# Fitting a helical minibinder to an archaeal DUF192 protein

Oily side chains on a protein's surface pose an awkward chemical problem. Covering them releases ordered water, but they offer few charges or hydrogen bonds to steer a partner into place, so recognition depends largely on shape. The site on this archaeal DUF192 domain-containing protein is such a surface, with phenylalanines and leucines spread across a helical stretch and several loops.

Target sequence: MAKYVEILNGNIILASKAKYLEHFLPKLKGLMFTLPLRKGKGIVLVAPGEGILETMIHMLFVFYPLDIVWLNSNYEVVDFRKMIMPFTPFVSPNKPAKYVLELAHGSIKHIKIGDKLMFKDLEEPKSKHI

The binder is a 70-residue protein with three helices, and it starts as: PEELKRLVGETATLVAEIQKLGAFNPEDYMPDMAKGKAAADAEDEEEGLIQLFRKMIARLEVKLAEARAQ

Backbone model:
Amino acid sequence: MAKYVEILNGNIILASKAKYLEHFLPKLKGLMFTLPLRKGKGIVLVAPGEGILETMIHMLFVFYPLDIVWLNSNYEVVDFRKMIMPFTPFVSPNKPAKYVLELAHGSIKHIKIGDKLMFKDLEEPKSKHI
Amino acid sequence: PEELKRLVGETATLVAEIQKLGAFNPEDYMPDMAKGKAAADAEDEEEGLIQLFRKMIARLEVKLAEARAQ
């Protein structure tokens, strides 16, 4: 079951629709083998616990640049990187984090360390059509 | 799941070593994108990814040896 969130910094929309990934395989795959993210799209990687190693990421088989944001358990920005290039093998935050945002290049606007972000759940359709 | 984590880490280490030598070109691996998507979409997704990364490690080890010989 896919979960999606909108990510805001105050009134600024950082992501209009980000896939919220908690399970091992979806998190490990991340954006590998995907076409470039459309503006406003991204993923959230949810670590099992707050830490530096737990929120380290790679760009293996990601062929486009990303903006990366790390949040602690209180949704506060603890680190970020703009324009991480394809196949960057290791990227980790300088401080422990719980959430990693992988966003389309150019998505980070007016972000500062300590900013508190909001995740707004996007309602999934409950009814199915055959 | 521990084997796949190990393989990804080893792959990342090899890529880092090749990059330090200035010999890594992401475009050389674009043909593997279709294979990677197929592995990621396989019924046994974890095993498909394990096999993909094992093959990639072998390629990267050859590339690294070639780069060091230069």
């Amino acid at each position: 079951m896919a979960k999606y969130v909108e990510i805001l910094n105050g009134n600024i929309i950082l992501a209009s629709k980000a896939k919220y990934l908690e399970h091992f395989l979806p998190k490990l795959k991340g954006l590998m083998f995907t076409l470039p993210l459309r503006k406003g799209k991204g993923i959230v990687l949810v670590a099992p616990g707050e830490g530096i190693l737990e929120t380290m990421i790679h760009m293996l088989f990601v062929f486009y640049p990303l903006d990366i944001v790390w949040l602690n358990s209180n949704y506060e920005v603890v680190d970020f990187r703009k324009m991480i290039m394809p196949f960057t093998p290791f990227v980790s935050p300088n401080k422990p984090a719980k959430y990693v945002l992988e966003l389309a290049h150019g998505s980070i606007k007016h972000i500062k360390i300590g900013d508190k972000l909001m995740f707004k759940d996007l309602e999934e359709p409950k009814s199915k059509h055959i | 799941p521990e084997e796949l984590k190990r393989l990804v880490g080893e792959t990342a280490t090899l890529v880092a070593e090749i990059q330090k030598l200035g010999a890594f070109n992401p475009e050389d691996y674009m043909p593997d994108m279709a294979k990677g998507k197929a592995a990621a979409d396989a019924e046994d997704e974890e095993e498909g990814l394990i096999q993909l990364f094992r093959k990639m490690i072998a390629r990267l080890e050859v590339k690294l040896a070639e780069a060091r010989a230069q």

All structures here are computed, so every effect on binding is a prediction rather than a measurement. Each mutant is compared with the parent sequence, meaning the best design up to that point, and mutations are always in the binder.

## 1. Q19→I

Q19, on helix 1, makes a hydrogen bond to the backbone of target F87. Replacing it with isoleucine is predicted to be tolerated, with no real change in standing. I19 cannot form that bond but rests against target P89, so the new nonpolar contact may offset the lost polar one. The parent sequence keeps Q19.

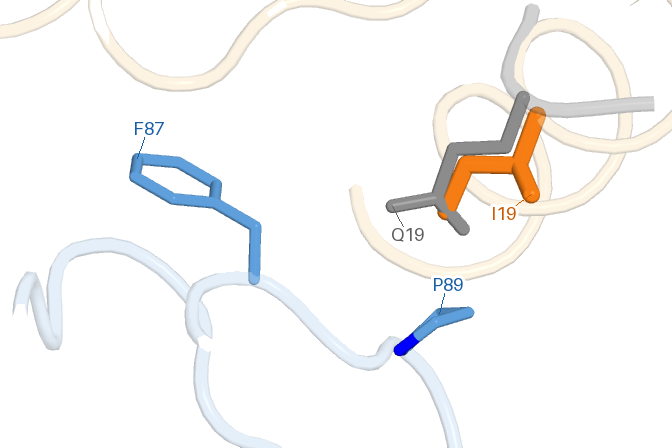
Q19→I, with the old side chain in gray, the new one in orange and target F87 and P89 in blue. Here and below, any dashes link polar atoms that lie close in one sampled model; some don't hold up in repeat predictions, and the text doesn't count them.

## 2. L49→F

On helix 3, L49 lies against target K29. Phenylalanine here is predicted to be neutral and is not carried forward. The ring keeps the lysine contact and also reaches target F33, but touching more of the target does not necessarily improve the fit.

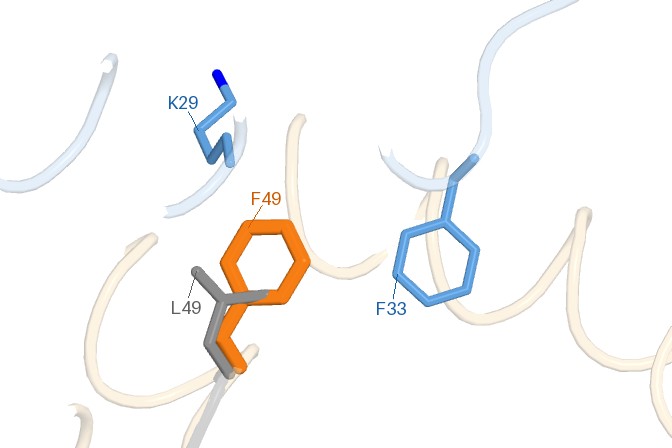
L49→F beside target K29 and F33.

## 3. K5→E

This mutation reverses the charge of K5, a helix 1 residue that leans on target F24. The prediction is that glutamate is tolerated, and the parent sequence stands. E5 meets the same ring, which suggests that the contact uses the side chain's carbon stem more than its charged tip.

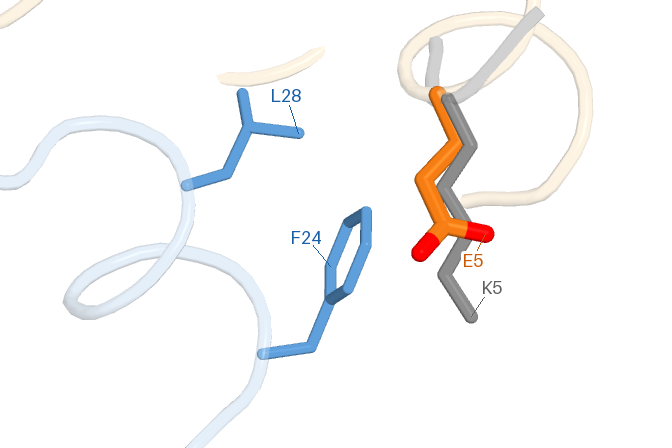
K5→E with target F24 and L28.

## 4. F53→I

F53 projects from helix 3 onto target M32 and F61. Exchanging it for isoleucine is predicted to be severely damaging, so F53 stays. I53 only grazes those residues, and binder E45 loses touch with target L25. New contacts from binder T11 to target F61 and binder L49 to target F33 do not compensate. Isoleucine is hydrophobic too, but it probably lacks the reach to fill the ring's space.

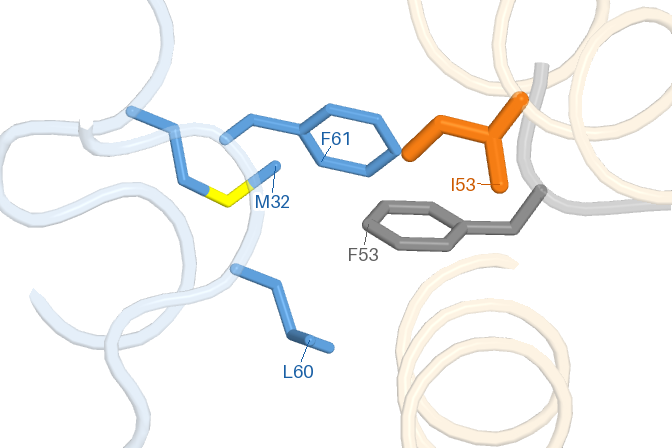
F53→I among target M32, L60 and F61.

## 5. V15→Y

V15 sits on helix 1 against target L60, and this mutant puts tyrosine in its place. The change is predicted to be highly damaging and is dropped. The modeled complex has no reliable arrangement, so its contacts cannot be read. A plausible explanation is that a space suited to valine cannot hold a large phenol ring.

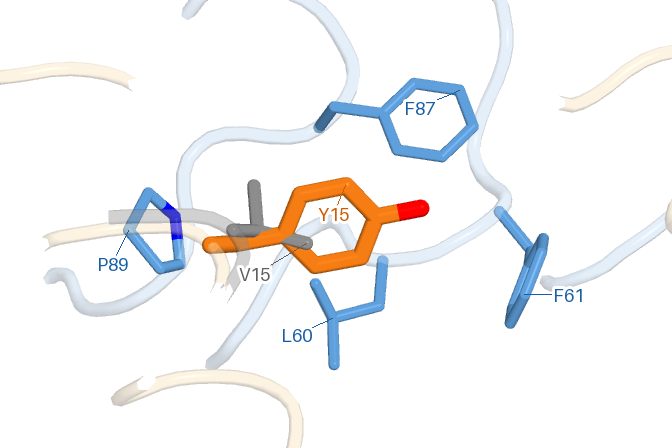
V15→Y near target L60, F61, F87 and P89.

## 6. T13→N

T13, also on helix 1, only brushes target F90. Asparagine is predicted to be tolerated without benefit, leaving the parent sequence as it is. N13 is just as marginal a neighbor of that ring, so this exchange of small polar residues probably matters little to the interface.

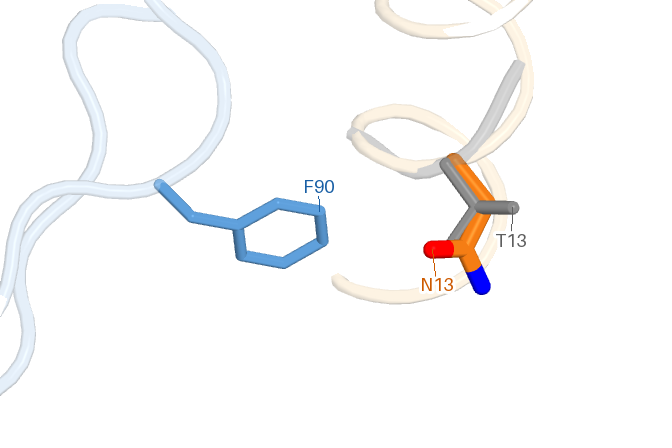
T13→N next to target F90.

## 7. M56→I

M56 on helix 3 contacts target F61. Swapping it for isoleucine is predicted to be advantageous, and I56 enters the parent sequence. It still meets target F61, while nearby binder F53 gains contact with target F33. Isoleucine branches close to the backbone and is less flexible than methionine, so it may offer the ring a better-defined surface.

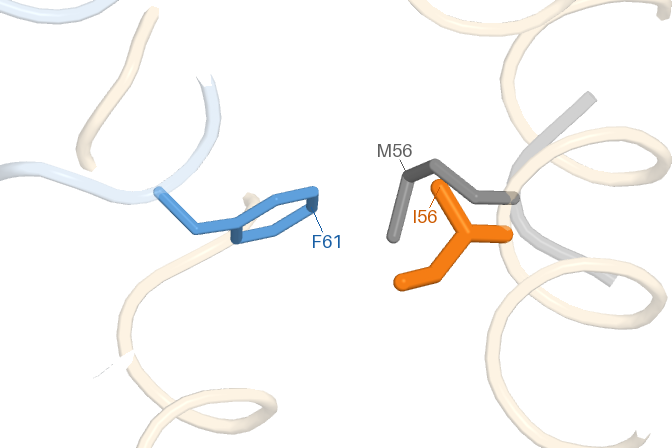
M56→I alongside target F61.

## 8. M30→R

On helix 2, M30 rests on target F63. A mutation to arginine is predicted to be advantageous, so R30 joins I56 in the parent sequence. R30 lies against the same ring, and no new salt bridge appears. Arginine can lay its carbon stem along an aromatic ring while its charged end stays hydrated or attracts the ring's electrons. Either could help, though the contacts alone do not explain the gain.

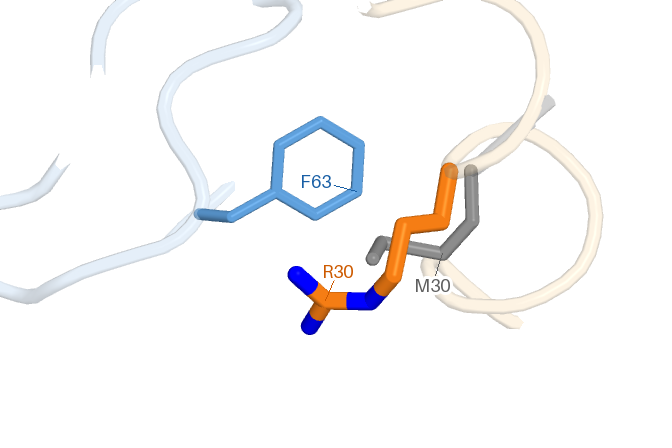
M30→R with target F63.

## 9. L4→F

Near the start of helix 1, L4 touches target L28. Enlarging it to phenylalanine is predicted to be neutral, and leucine is retained. F4 spreads across target L25, L28 and M32. There seems to be room for a ring here, but the wider coverage brings no evident reward.

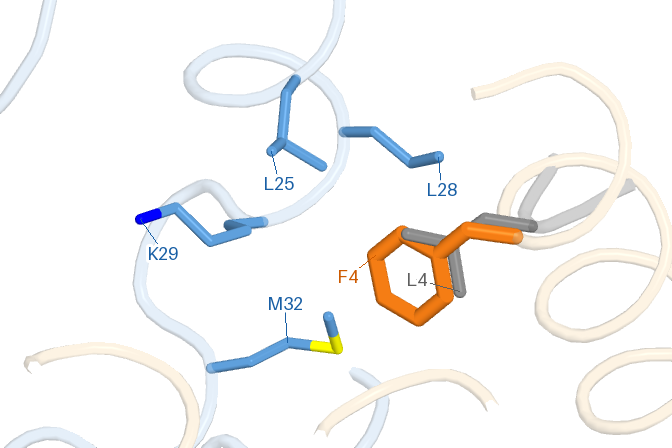
L4→F among target L25, L28, K29 and M32.

## 10. L49→Y

Binder L49, the neighbor of target K29, now becomes tyrosine. This is predicted to be tolerated, and the parent sequence is unchanged. Y49 touches target K29 and F33, while binder Y29 and D32 settle against target F61. Leucine, phenylalanine and tyrosine all fare similarly, suggesting that the position accepts various bulky, mostly nonpolar side chains.

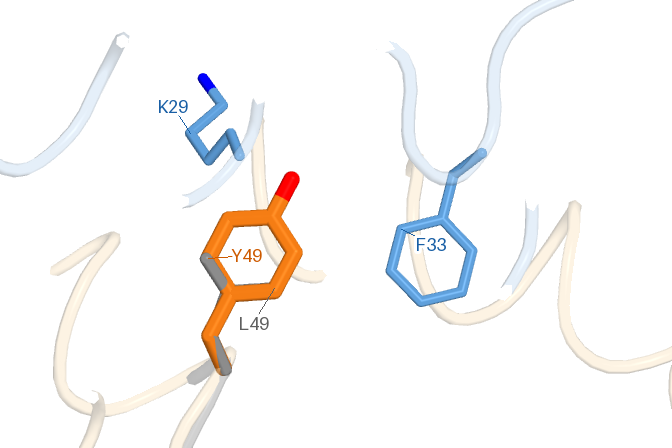
L49→Y beside target K29 and F33.

## 11. G36→I

G36 on helix 2 makes only glancing contact with target F33. Introducing isoleucine is predicted to be severely damaging, and glycine remains. The binder can no longer be placed on the target with confidence. The absence of a side chain probably lets helix 2 approach closely, whereas a branched group would crowd the target's ring or the binder's own core.

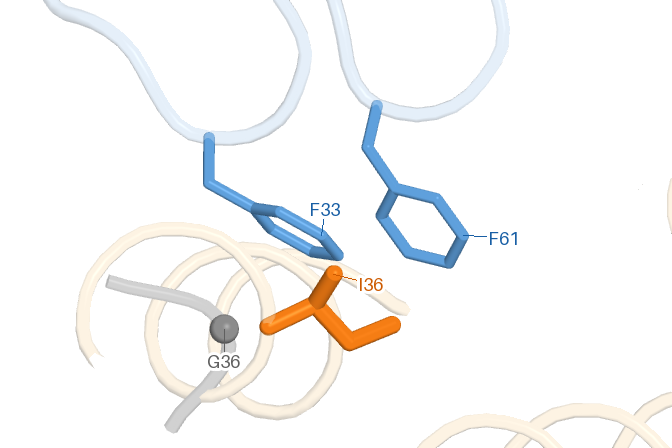
G36→I, overlaid on the parent sequence's pose, with target F33 and F61.

## 12. I56→M

I56 contacts target F61, and this mutant returns it to methionine with R30 now present. The reversal is predicted to be damaging, so I56 is kept. M56 still reaches target F61, as binder L52 now does, but binder F53 loses target F33 and binder M33 loses target T34. This agrees with mutant 7 and suggests that isoleucine suits the local packing with either residue at position 30.

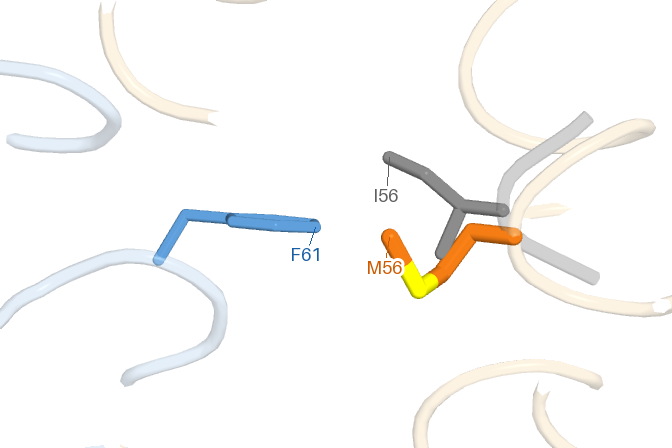
I56→M next to target F61.

## 13. A16→I

The methyl group of A16, on helix 1, sits against target P89. Isoleucine at this position is predicted to be damaging and is not adopted. I16 touches target P89 and F90, but binder A12, a helical turn away, loses contact with target L60 and P89. The larger side chain may act as a wedge that lifts its neighbor off the surface.

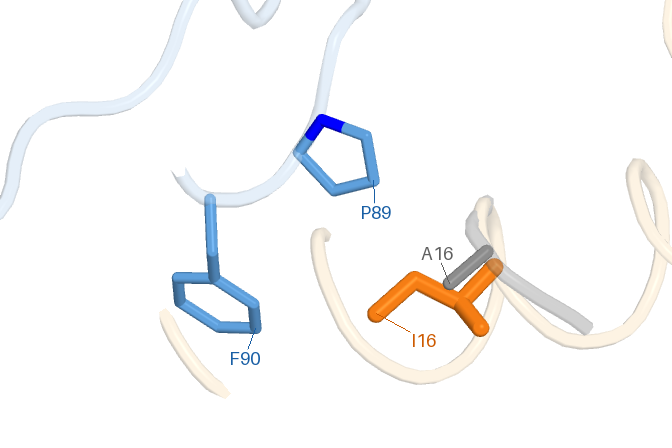
A16→I with target P89 and F90.

## 14. I56→L

Here I56, which lies against target F61, becomes its isomer leucine. The predicted effect is damaging, and the parent sequence holds. L56 keeps the contact and binder D32 also reaches that ring, but binder F53 parts from it. Binder L52 and M33 lose target F33 and T34, respectively. Since both leucine and methionine trail isoleucine, shape probably matters more here than size or oiliness.

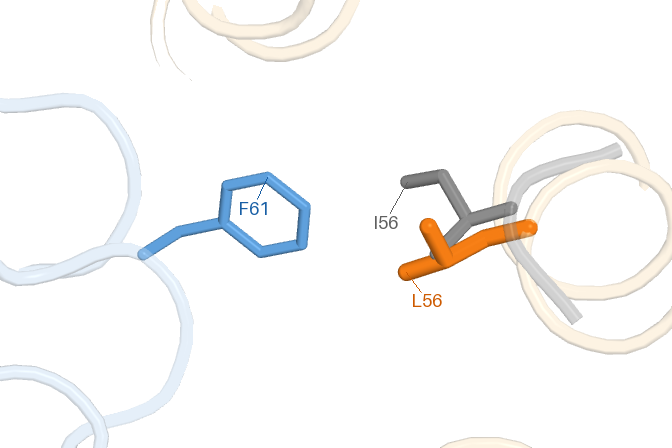
I56→L alongside target F61.

## 15. K5→I

This mutation removes the charge from binder K5, which rests on target F24. Isoleucine is predicted to be tolerated but no better, so lysine stays. I5 gives up that contact and only skims target L28, implying that the original contact contributes little.

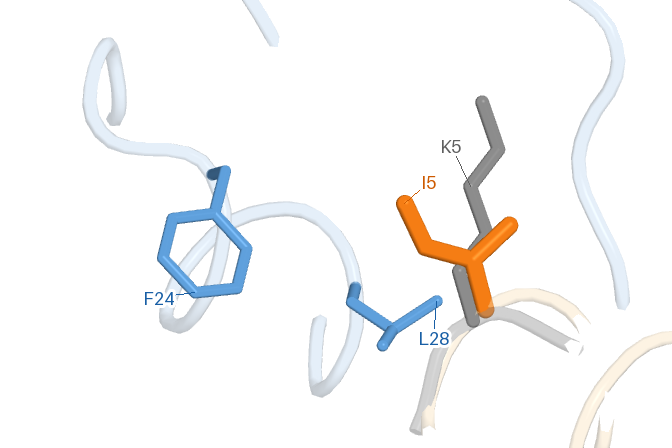
K5→I near target F24 and L28.

## 16. Y29→R

Y29 on helix 2 is in faint contact with target F61, F63 and F87. Arginine in its place is predicted to be strongly damaging, and tyrosine is retained. Yet R29 lies against target F61 and F87, and further contacts appear, including binder D32 with target F61. These gains do not explain the result. Perhaps a charge is costly to bury among these rings, or the tyrosine supports the binder's own shape.

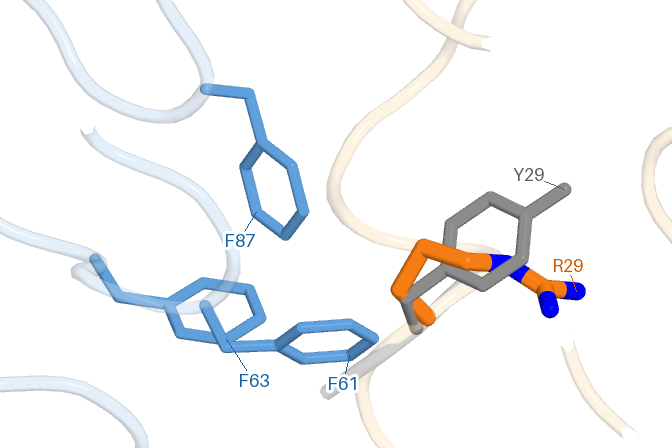
Y29→R among target F61, F63 and F87.

## 17. K5→E

The charge reversal at binder K5, beside target F24, is repeated in a parent sequence carrying R30 and I56. Once more it is predicted to be neutral and is left out. E5 maintains the ring contact. With positive, negative and nonpolar side chains faring alike, position 5 appears permissive.

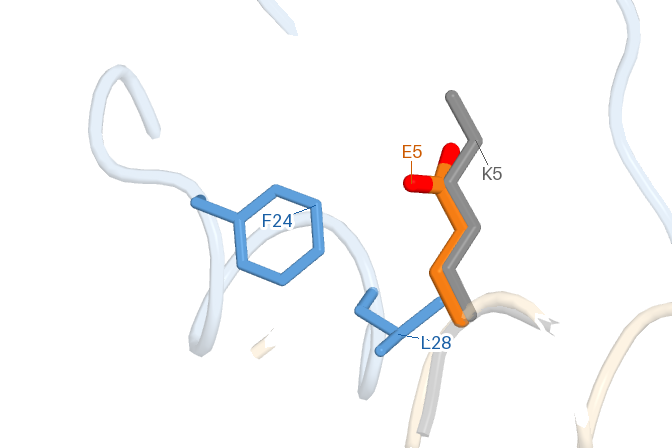
K5→E beside target F24 and L28.

## 18. L52→F

L52 on helix 3 touches target F33. Phenylalanine here is predicted to be advantageous and becomes part of the parent sequence. F52 spans target F33 and F61, binder Y29 closes onto target F61, and the backbone of binder A40 forms a hydrogen bond with target K29. In exchange, binder M33 loses target T34 and binder F53 loses target F33. A ring that bridges aromatic residues from separate target loops probably fills the space better, although the surrounding adjustments may contribute.

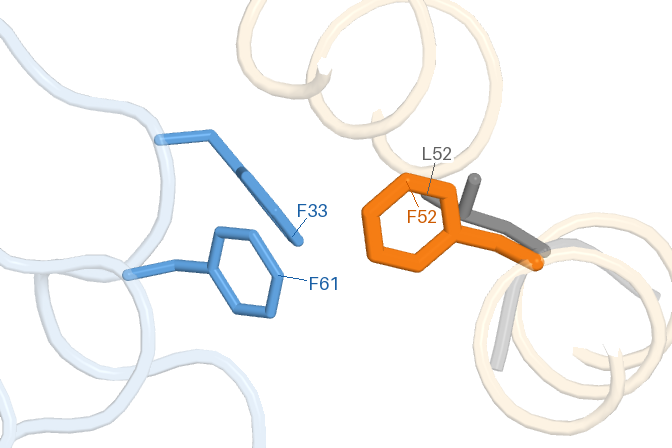
L52→F with target F33 and F61.

## The resulting design

The best design overall carries M30→R, L52→F and M56→I. It is predicted to be far better than the starting sequence, and its interface is modeled with confidence.

Final sequence: PEELKRLVGETATLVAEIQKLGAFNPEDYRPDMAKGKAAADAEDEEEGLIQFFRKIIARLEVKLAEARAQ

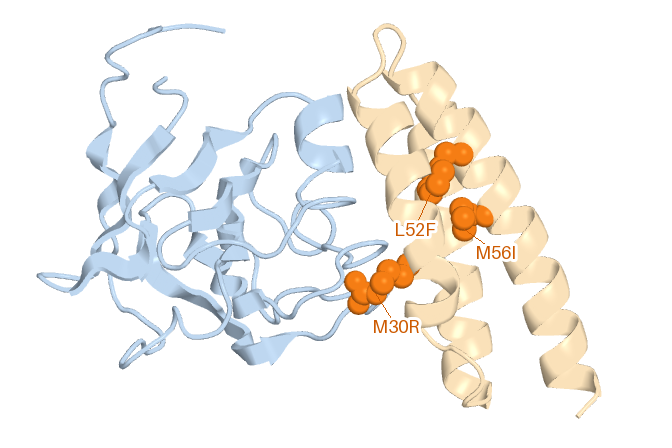
The whole final complex, with the target in pale blue, the binder in pale orange and the changed side chains R30, F52 and I56 as orange spheres.

## What this target wants from a binder

The predictions favor closely fitted hydrophobic side chains around target M32, F33 and F61. Helix 3 supplies them, with aromatic rings at binder positions 52 and 53 and isoleucine at 56. Nearby, binder E45 forms a salt bridge with target K29, although no mutant tests its value.

Along target L60, P89 and F90, compact residues on helix 1 are favored, namely valine at 15 and alanine at 16, with binder A12 lying close to the surface. On helix 2, the preferences are glycine at 36, tyrosine at 29 and arginine at 30 against target F63. Binder positions 4, 5, 13, 19 and 49 accept the alternatives tried without a predicted gain.

The predictions argue against adding bulk at binder positions 15, 16 and 36, trading the ring at 53 for isoleucine, placing arginine at 29, or using leucine or methionine at 56. Extra contacts alone are a poor guide on this oily surface, where the favored side chains appear to be those that fill the available space while letting the helices sit close.